The target was an adhesin from Alteribacter.

Target sequence: MEITNEAKQFLQEMMTRKEVNTVRFFFAGMGCGSPQMGVRLEEAQPEDETMEINGVNVAIDPTIKGQSANVTLDFEEREGSRSIVLHGLDSCC

Starting binder sequence: GHHAVAVLTHIPEPGESPEAVRRRLRRQYRRLRRRLRRRRHRRLLRLARRMYREMMREIEENPNGNFSIWIKFFNVH

Backbone model:
Amino acid sequence: MEITNEAKQFLQEMMTRKEVNTVRFFFAGMGCGSPQMGVRLEEAQPEDETMEINGVNVAIDPTIKGQSANVTLDFEEREGSRSIVLHGLDSCC
Amino acid sequence: GHHAVAVLTHIPEPGESPEAVRRRLRRQYRRLRRRLRRRRHRRLLRLARRMYREMMREIEENPNGNFSIWIKFFNVH
């Protein structure tokens, strides 16, 4: 898993405001026979795998650990809407 | 491969109302919904709708702008 410097800067801004220092990758459900995931600023759950990537504390739901291994978190701003984007995620469809 | 598309994320900007955040989230959801319909991704449409409703509920339950940051990725091609 990789986190770009742009994504790091955005996440650190958010972490300061929320007083949380962890990015949690969570299992959002099955779609098209493939696990779908999301990202939230929240503390790790007891069963999560934790690590530090590019200076960012990361927690990963074990359900999506395999799918998360080759993803890159990046940053995008479009029409004033700022968001994190994910590259390298496979799907079944 | 498929592209991951960030579905829904907003940091409430300083002084921004929960209603403004909801409007941005609704625009993002409509854009994603149109893309998924065009690609005939019925299961992803159901998932996107569920995630949208969960995020809207969190915004409503946190009137002081204290929202969790939710980013849902859909791998759409």

All structures and outcomes here were computed from a structural model, and the effects described are plausible predictions that no measurement has verified.

The first candidate changed the binder's loop residue Glu13 to Trp, and predicted binding was essentially unchanged. Glu13 had formed a salt bridge with target Arg82, whereas the indole lay against target Phe10, Phe75 and Arg82. The new packing may have roughly repaid the lost charge pair. The starting design remained the parent.

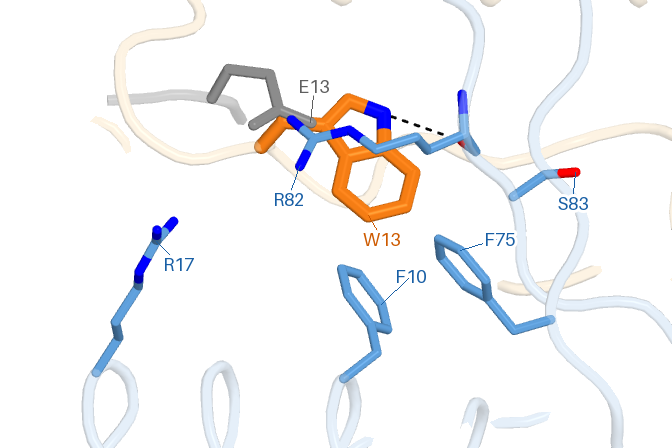
Glu13 to Trp near target Phe10, Phe75 and Arg82, with the old binder overlaid on the new pose, the old side chain gray, the new one orange and target residues blue. Dashes in these pictures mark polar contacts in a single prediction; some don't hold up in repeat predictions, and the text doesn't count them.

Replacing Ala6 with Met, in a binder loop, made no real difference to predicted affinity. Neither side chain held a steady contact with the target, so the added hydrophobic length apparently went unused. Alanine stayed.

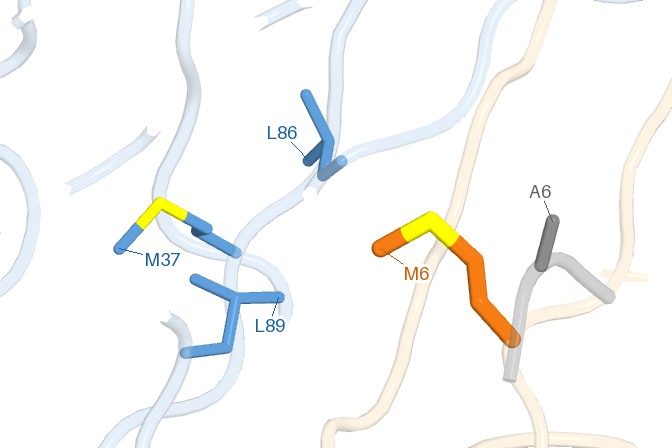
Ala6 to Met, with the old binder overlaid, near target Met37, Leu86 and Leu89.

With Leu47 to Phe in the binder's second helix and Phe74 to Met in a loop, the candidate was predicted to bind more weakly. Leu47 had packed against target Gln36, which Phe74 only grazed. The model could not place the new binder reliably, so the contacts offered no explanation, and both replacements were dropped.

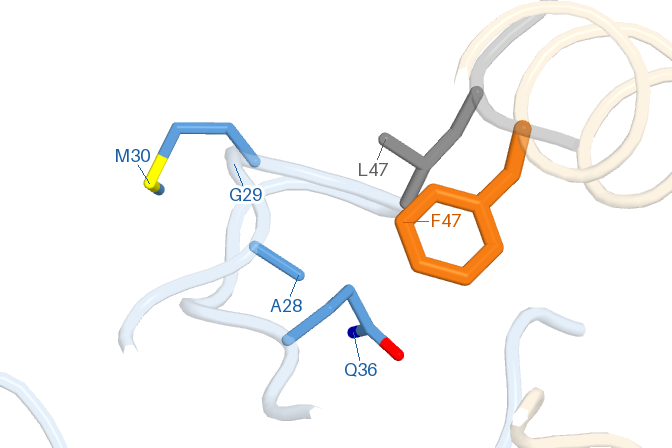
Leu47 to Phe beside target Ala28, Gly29, Met30 and Gln36.

A candidate combining Glu13 to Gln, Pro14 to Tyr and Leu44 to Lys came out far behind in the prediction. In the parent, Glu13 paired with target Arg82, its loop neighbor Pro14 brushed target Arg17, and Leu44 of the second helix rested on target Gly31 and Gln36. No dependable binding arrangement emerged. A charge in place of leucine, or a loop loosened by losing proline, might have been costly, but the effects could not be separated. The set was discarded.

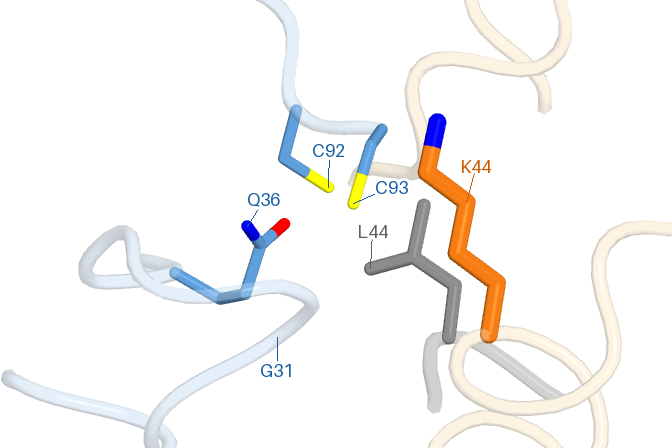
Leu44 to Lys near target Gly31, Gln36, Cys92 and Cys93.

Pro12 to Lys in a loop, together with Lys72 to Phe in the binder's second strand, increased predicted affinity. Position 12 kept its backbone hydrogen bond to target Arg17. Lys72 had touched target Ala28, but Phe72 made a backbone hydrogen bond with target Met37 and packed on the target's Val39, Ile84, Val85 and Leu86, a hydrophobic patch well suited to an aromatic ring.

Binder Phe73 had previously covered that patch, and binder Ile69 now took over target Phe26 and Arg40 from Trp70, suggesting that the strand had slid by one residue. The contacts pointed to Phe72, although it was not tested alone. This candidate became the parent.

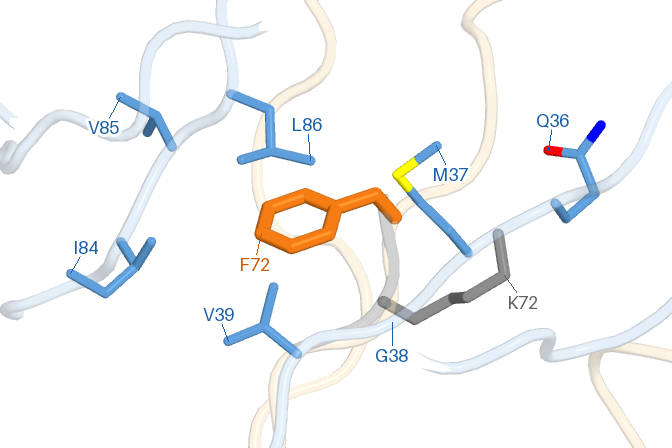
Lys72 to Phe among target Met37, Val39, Ile84, Val85 and Leu86.

Changing Ile11 to Phe in the binder's first strand and Ile69 to Met in its second left predicted binding about level. Position 11 still packed on target Phe10, and position 69 on target Phe26 and Arg40. Each site seemed to accept another hydrophobic shape, and neither replacement was retained.

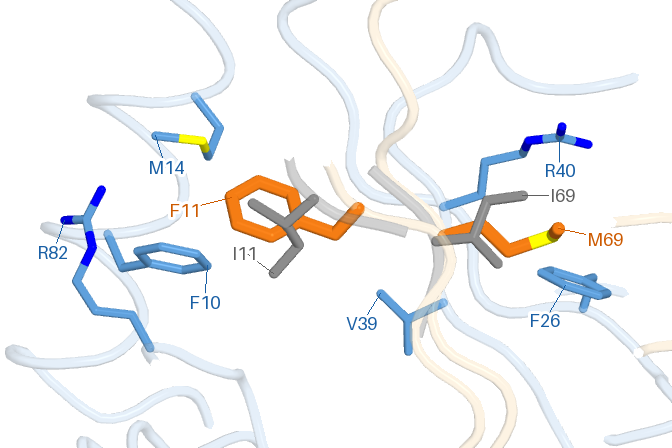
Ile69 to Met and Ile11 to Phe with target Phe10, Met14, Phe26 and Arg40.

Predicted binding was reduced by the combination of Ala6 to Ser, Arg50 to Ile and Glu58 to Gln. Ser6 gained a hydrogen bond to target Ser83, which alanine had only skimmed. In the binder's second helix, however, Ile50 could not reproduce arginine's hydrogen bond to the backbone of target Ala28, and neutral Gln58 gave up the salt bridge with target Arg40. These losses probably outweighed the gain, and the parent stood.

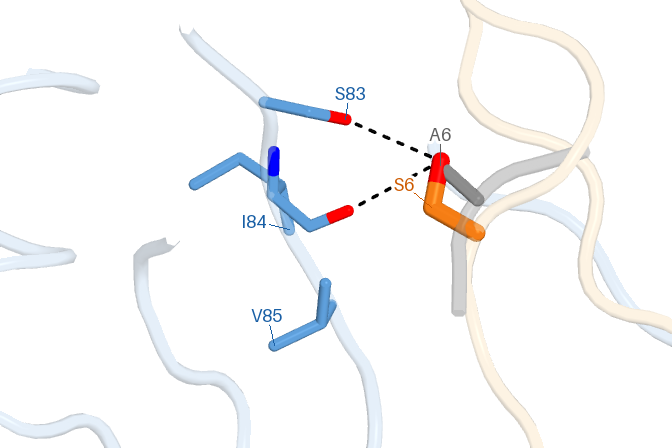
Ala6 to Ser beside target Ser83, Ile84 and Val85.

The candidate with Arg43 to Tyr, Asn66 to Asp and Asn75 to Phe was less likely to bind, by the model. Helical position 43 exchanged a faint contact with target Met30 for one with target Gly31, and loop position 75 stayed at the fringe near target Ser91. Loop residue Asn66 had packed on target Arg17 and hydrogen bonded to its backbone, but Asp66 kept only a slight touch. Aspartate lacks the amide's hydrogen bond donor, which may have mattered. None was kept.

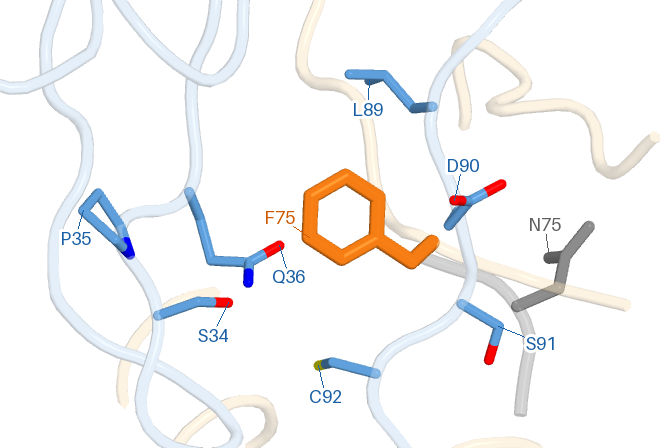
Asn75 to Phe near target Leu89, Asp90, Ser91 and Cys92.

Ile71 to Val, in the binder's second strand, left predicted affinity much as it was. Isoleucine had packed on target Phe26, whereas valine met target Ile84 and formed a backbone hydrogen bond with target Val39. Binder Trp70 lost its contact with target Phe10, so the exchanges may have balanced out. The parent was unchanged.

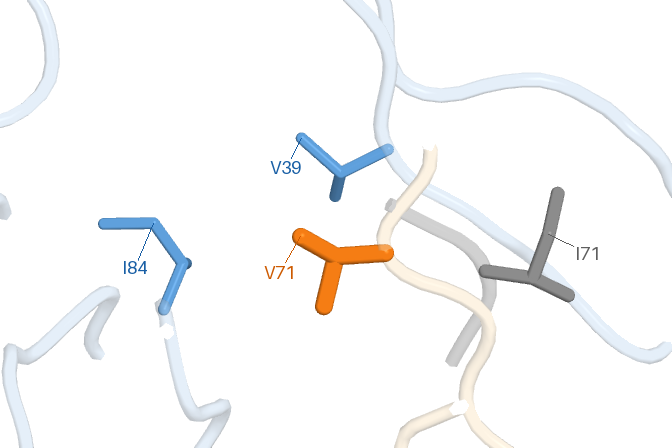
Ile71 to Val, with the old binder overlaid, beside target Val39 and Ile84.

Pairing Leu44 to Tyr with Phe67 to Glu decreased predicted affinity. Tyr44 preserved leucine's contacts with target Gly31, Cys32 and Gln36 and also reached target Cys92. In the loop before the second strand, Phe67 had packed on target Lys18, while Glu67 made a backbone hydrogen bond to it but no salt bridge. Binder Ile71 and Phe74 also lost their holds on target Phe26 and Gln36, respectively, so the strand may have been seated less well. The pair was set aside.

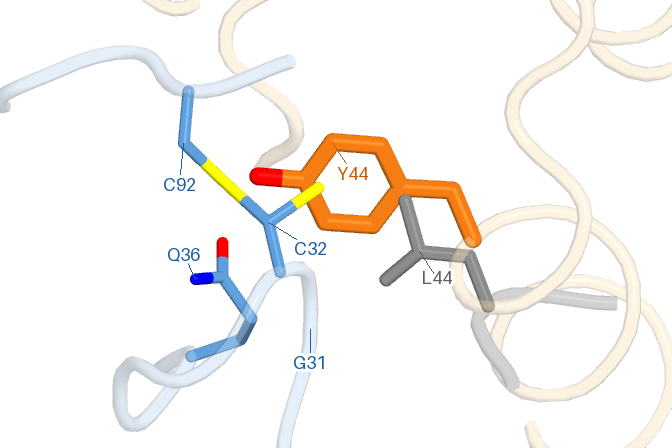
Leu44 to Tyr against target Gly31, Cys32, Gln36 and Cys92.

Val5 to Ala, Ile69 to Met and Ile71 to Val together were predicted to make the binder bind more tightly. Loop position 5 still just brushed target Val85, Met69 retained target Phe26 and Arg40, and Val71 left target Phe26 to sit lightly by target Met37 and Gly38. Elsewhere, binder Trp70 gained packing on target Met14, and binder Phe73 a backbone hydrogen bond with target Cys92. Both strand replacements had appeared in neutral candidates, so the benefit may have come from Ala5 or from the combination. All three were carried forward.

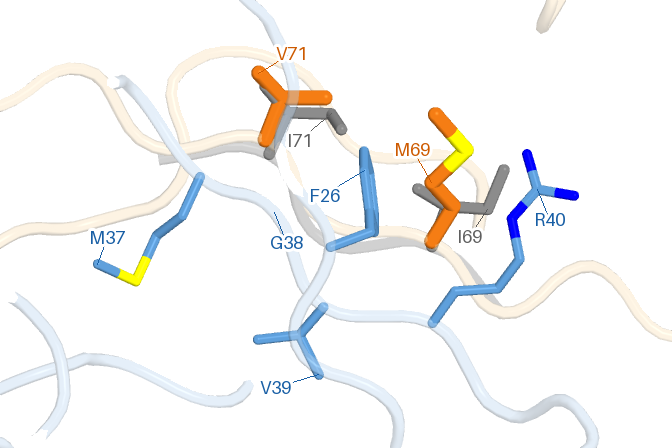
Ile69 to Met and Ile71 to Val along target Phe26, Met37, Gly38, Val39 and Arg40.

A candidate with three loop replacements, Asn66 to Ser, Phe73 to Ala and Asn75 to Phe, fell behind in the prediction. The shorter Ser66 lost the hydrogen bonds to target Arg17 and Lys18. Ala73 gave up the ring's packing on target Gln36 and Cys93 and lay by target Met37 and Leu86 instead. Phe75 spread across target Leu89 through Cys92 but lacked asparagine's backbone bond with target Asp90. The strand seemed to have lost anchoring at both ends, and the parent was retained.

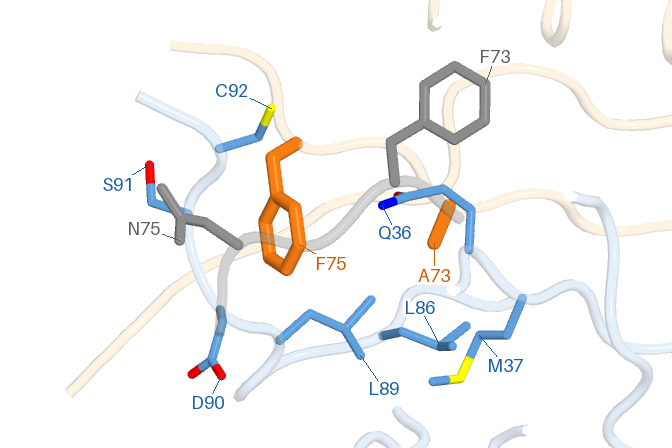
Asn75 to Phe and Phe73 to Ala, with the old binder overlaid, near target Gln36, Met37, Leu86, Asp90 and Cys92.

Predicted binding improved with Val76 to Ala, in the binder's C-terminal loop. Valine had packed on target Ser34, while alanine only grazed target Cys32 and Ser34. Meanwhile, binder His3 gained a backbone hydrogen bond with target Leu89, and binder His41 bonded to the backbone of target Cys92. The smaller side chain may have let the target's tail settle against the binder. This became the new parent.

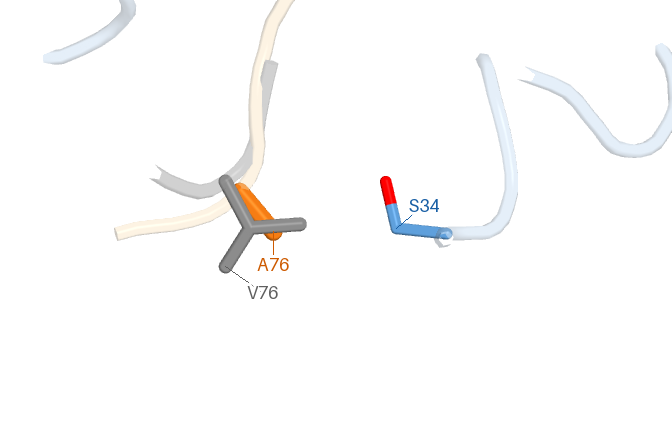
Val76 to Ala next to target Ser34.

Introducing Val7 to Pro and Met69 to Ala sharply decreased predicted affinity. Pro7 packed on target Cys93, which valine had scarcely reached, but proline lacks a backbone NH and could have disturbed the binder's first strand. Ala69 still touched target Arg40 but lost target Phe26, as did binder Met51. Either strand disruption or thinner hydrophobic cover could have been responsible, and both replacements were rejected.

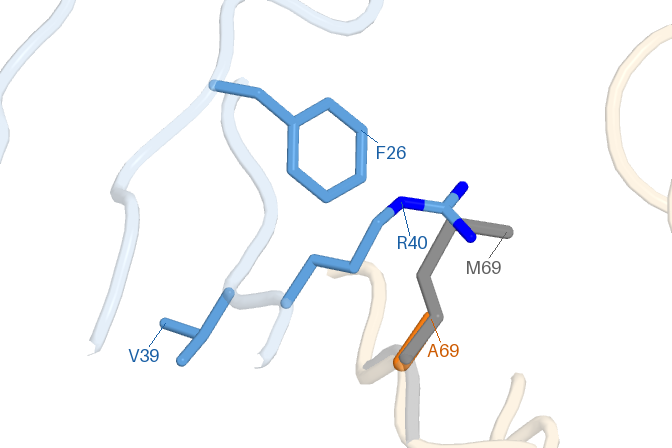
Met69 to Ala near target Phe26, Val39 and Arg40.

Phe72 to Tyr left predicted binding effectively the same. The strand kept its backbone bond with target Met37 and its packing on target Val39 and Leu86, while packing on target Ile84 gave way to a hydrogen bond with that residue's backbone. The hydroxyl apparently found a partner without adding a net benefit. Phenylalanine stayed.

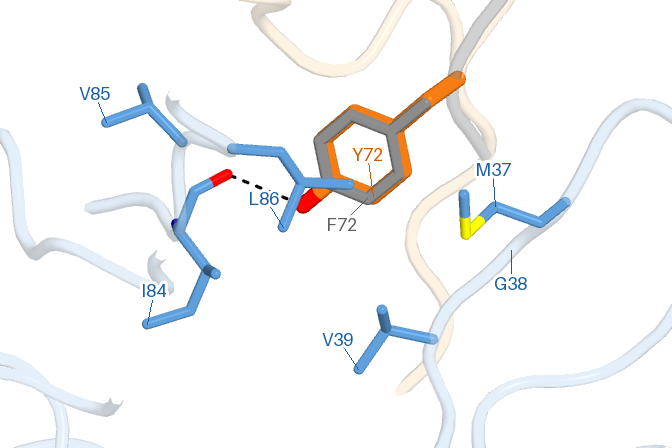
Phe72 to Tyr among target Met37, Val39, Ile84 and Leu86.

With Leu47 to Tyr and Phe72 to Asn, the candidate was predicted to bind far more weakly. Tyr47 kept target Ala28 but lost leucine's contacts with target Gly29 and Gln36. Asn72 lost both the backbone bond to target Met37 and the packing on target Val39, Ile84 and Leu86, and the binder shifted on the target. A small polar amide was a poor substitute for a ring on that patch and was the likelier cause, though Tyr47 may have contributed. Neither was adopted.

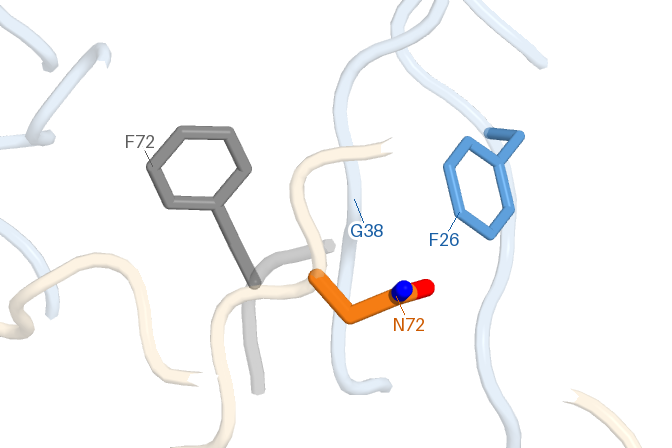
Phe72 to Asn, with the old binder overlaid, near target Phe26 and Gly38.

Arg43 to Ile, in the binder's second helix, greatly reduced predicted binding. Both side chains made only glancing contact with target Met30 and Gly31, so the contacts did not explain the drop. Arginine was kept.

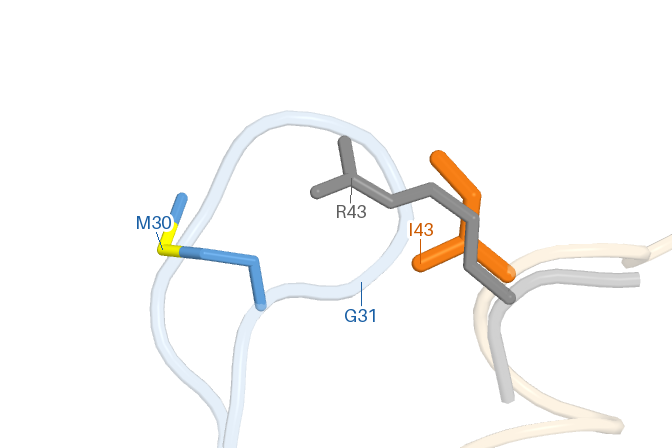
Arg43 to Ile beside target Met30 and Gly31.

Ile11 to Ala with Lys12 to Pro came out about even in the prediction. Strand residue 11 still packed on target Met14, and loop residue 12 remained only loosely near target Arg17. Neither side chain appeared essential, and the parent stayed in place.

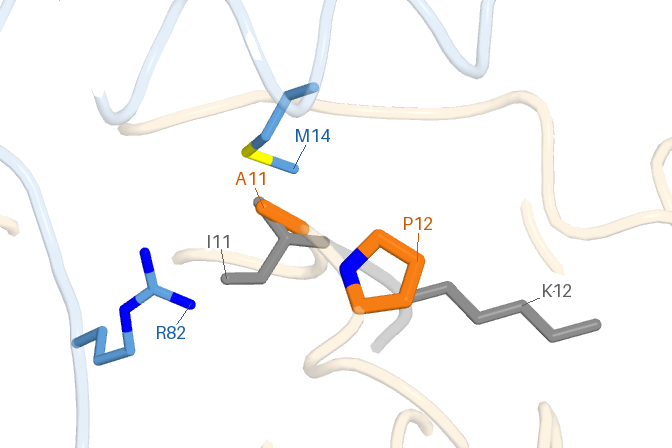
Ile11 to Ala and Lys12 to Pro near target Met14 and Arg82.

The best design overall was the Val76 to Ala candidate, which came out far ahead of the start in the prediction, with a confidently modelled interface. It also carried Val5 to Ala, Pro12 to Lys, Ile69 to Met, Ile71 to Val and Lys72 to Phe.

Final binder sequence: GHHAAAVLTHIKEPGESPEAVRRRLRRQYRRLRRRLRRRRHRRLLRLARRMYREMMREIEENPNGNFSMWVFFFNAH

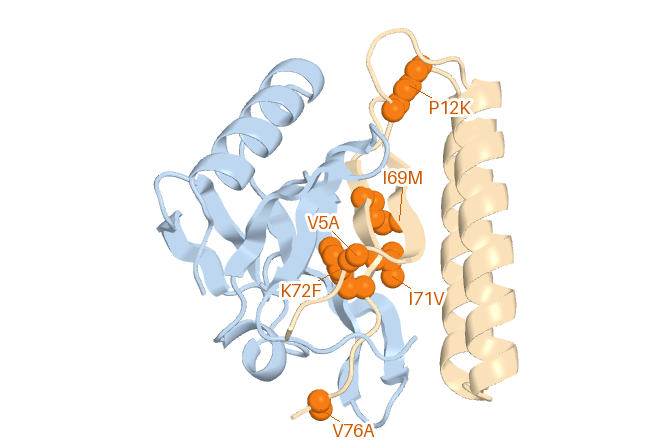
The whole final complex, with the target pale blue, the binder pale orange and the side chains that differ from the start as orange spheres.

Against this target, the predictions favored a binder strand pairing its backbone with target Met37, Val39 and Leu41 and presenting large hydrophobic side chains on both faces. Binder position 72 suited Phe or Tyr over target Val39, Ile84 and Leu86. Trp70 covered target Phe10, Leu11 and Met14, while Met or Ile at 69 covered target Phe26 and Arg40. Phe73, Phe74, Asn75 and the binder's N-terminal backbone held the target's tail, helped by a small residue at binder position 76.

The predictions also favored keeping the binder's Leu44 and Leu47 near target Gln36, Arg50 for the backbone of target Ala28, Glu58 for target Arg40, and Asn66 for target Arg17 and Lys18, although these were only replaced in combinations. Binder positions 11 to 13 were fairly tolerant. Ile at binder position 43 was the clearest single replacement to avoid, and Asn at 72, Ala at 69 and Pro at 7 were suspect because each appeared in a candidate with much weaker predicted binding.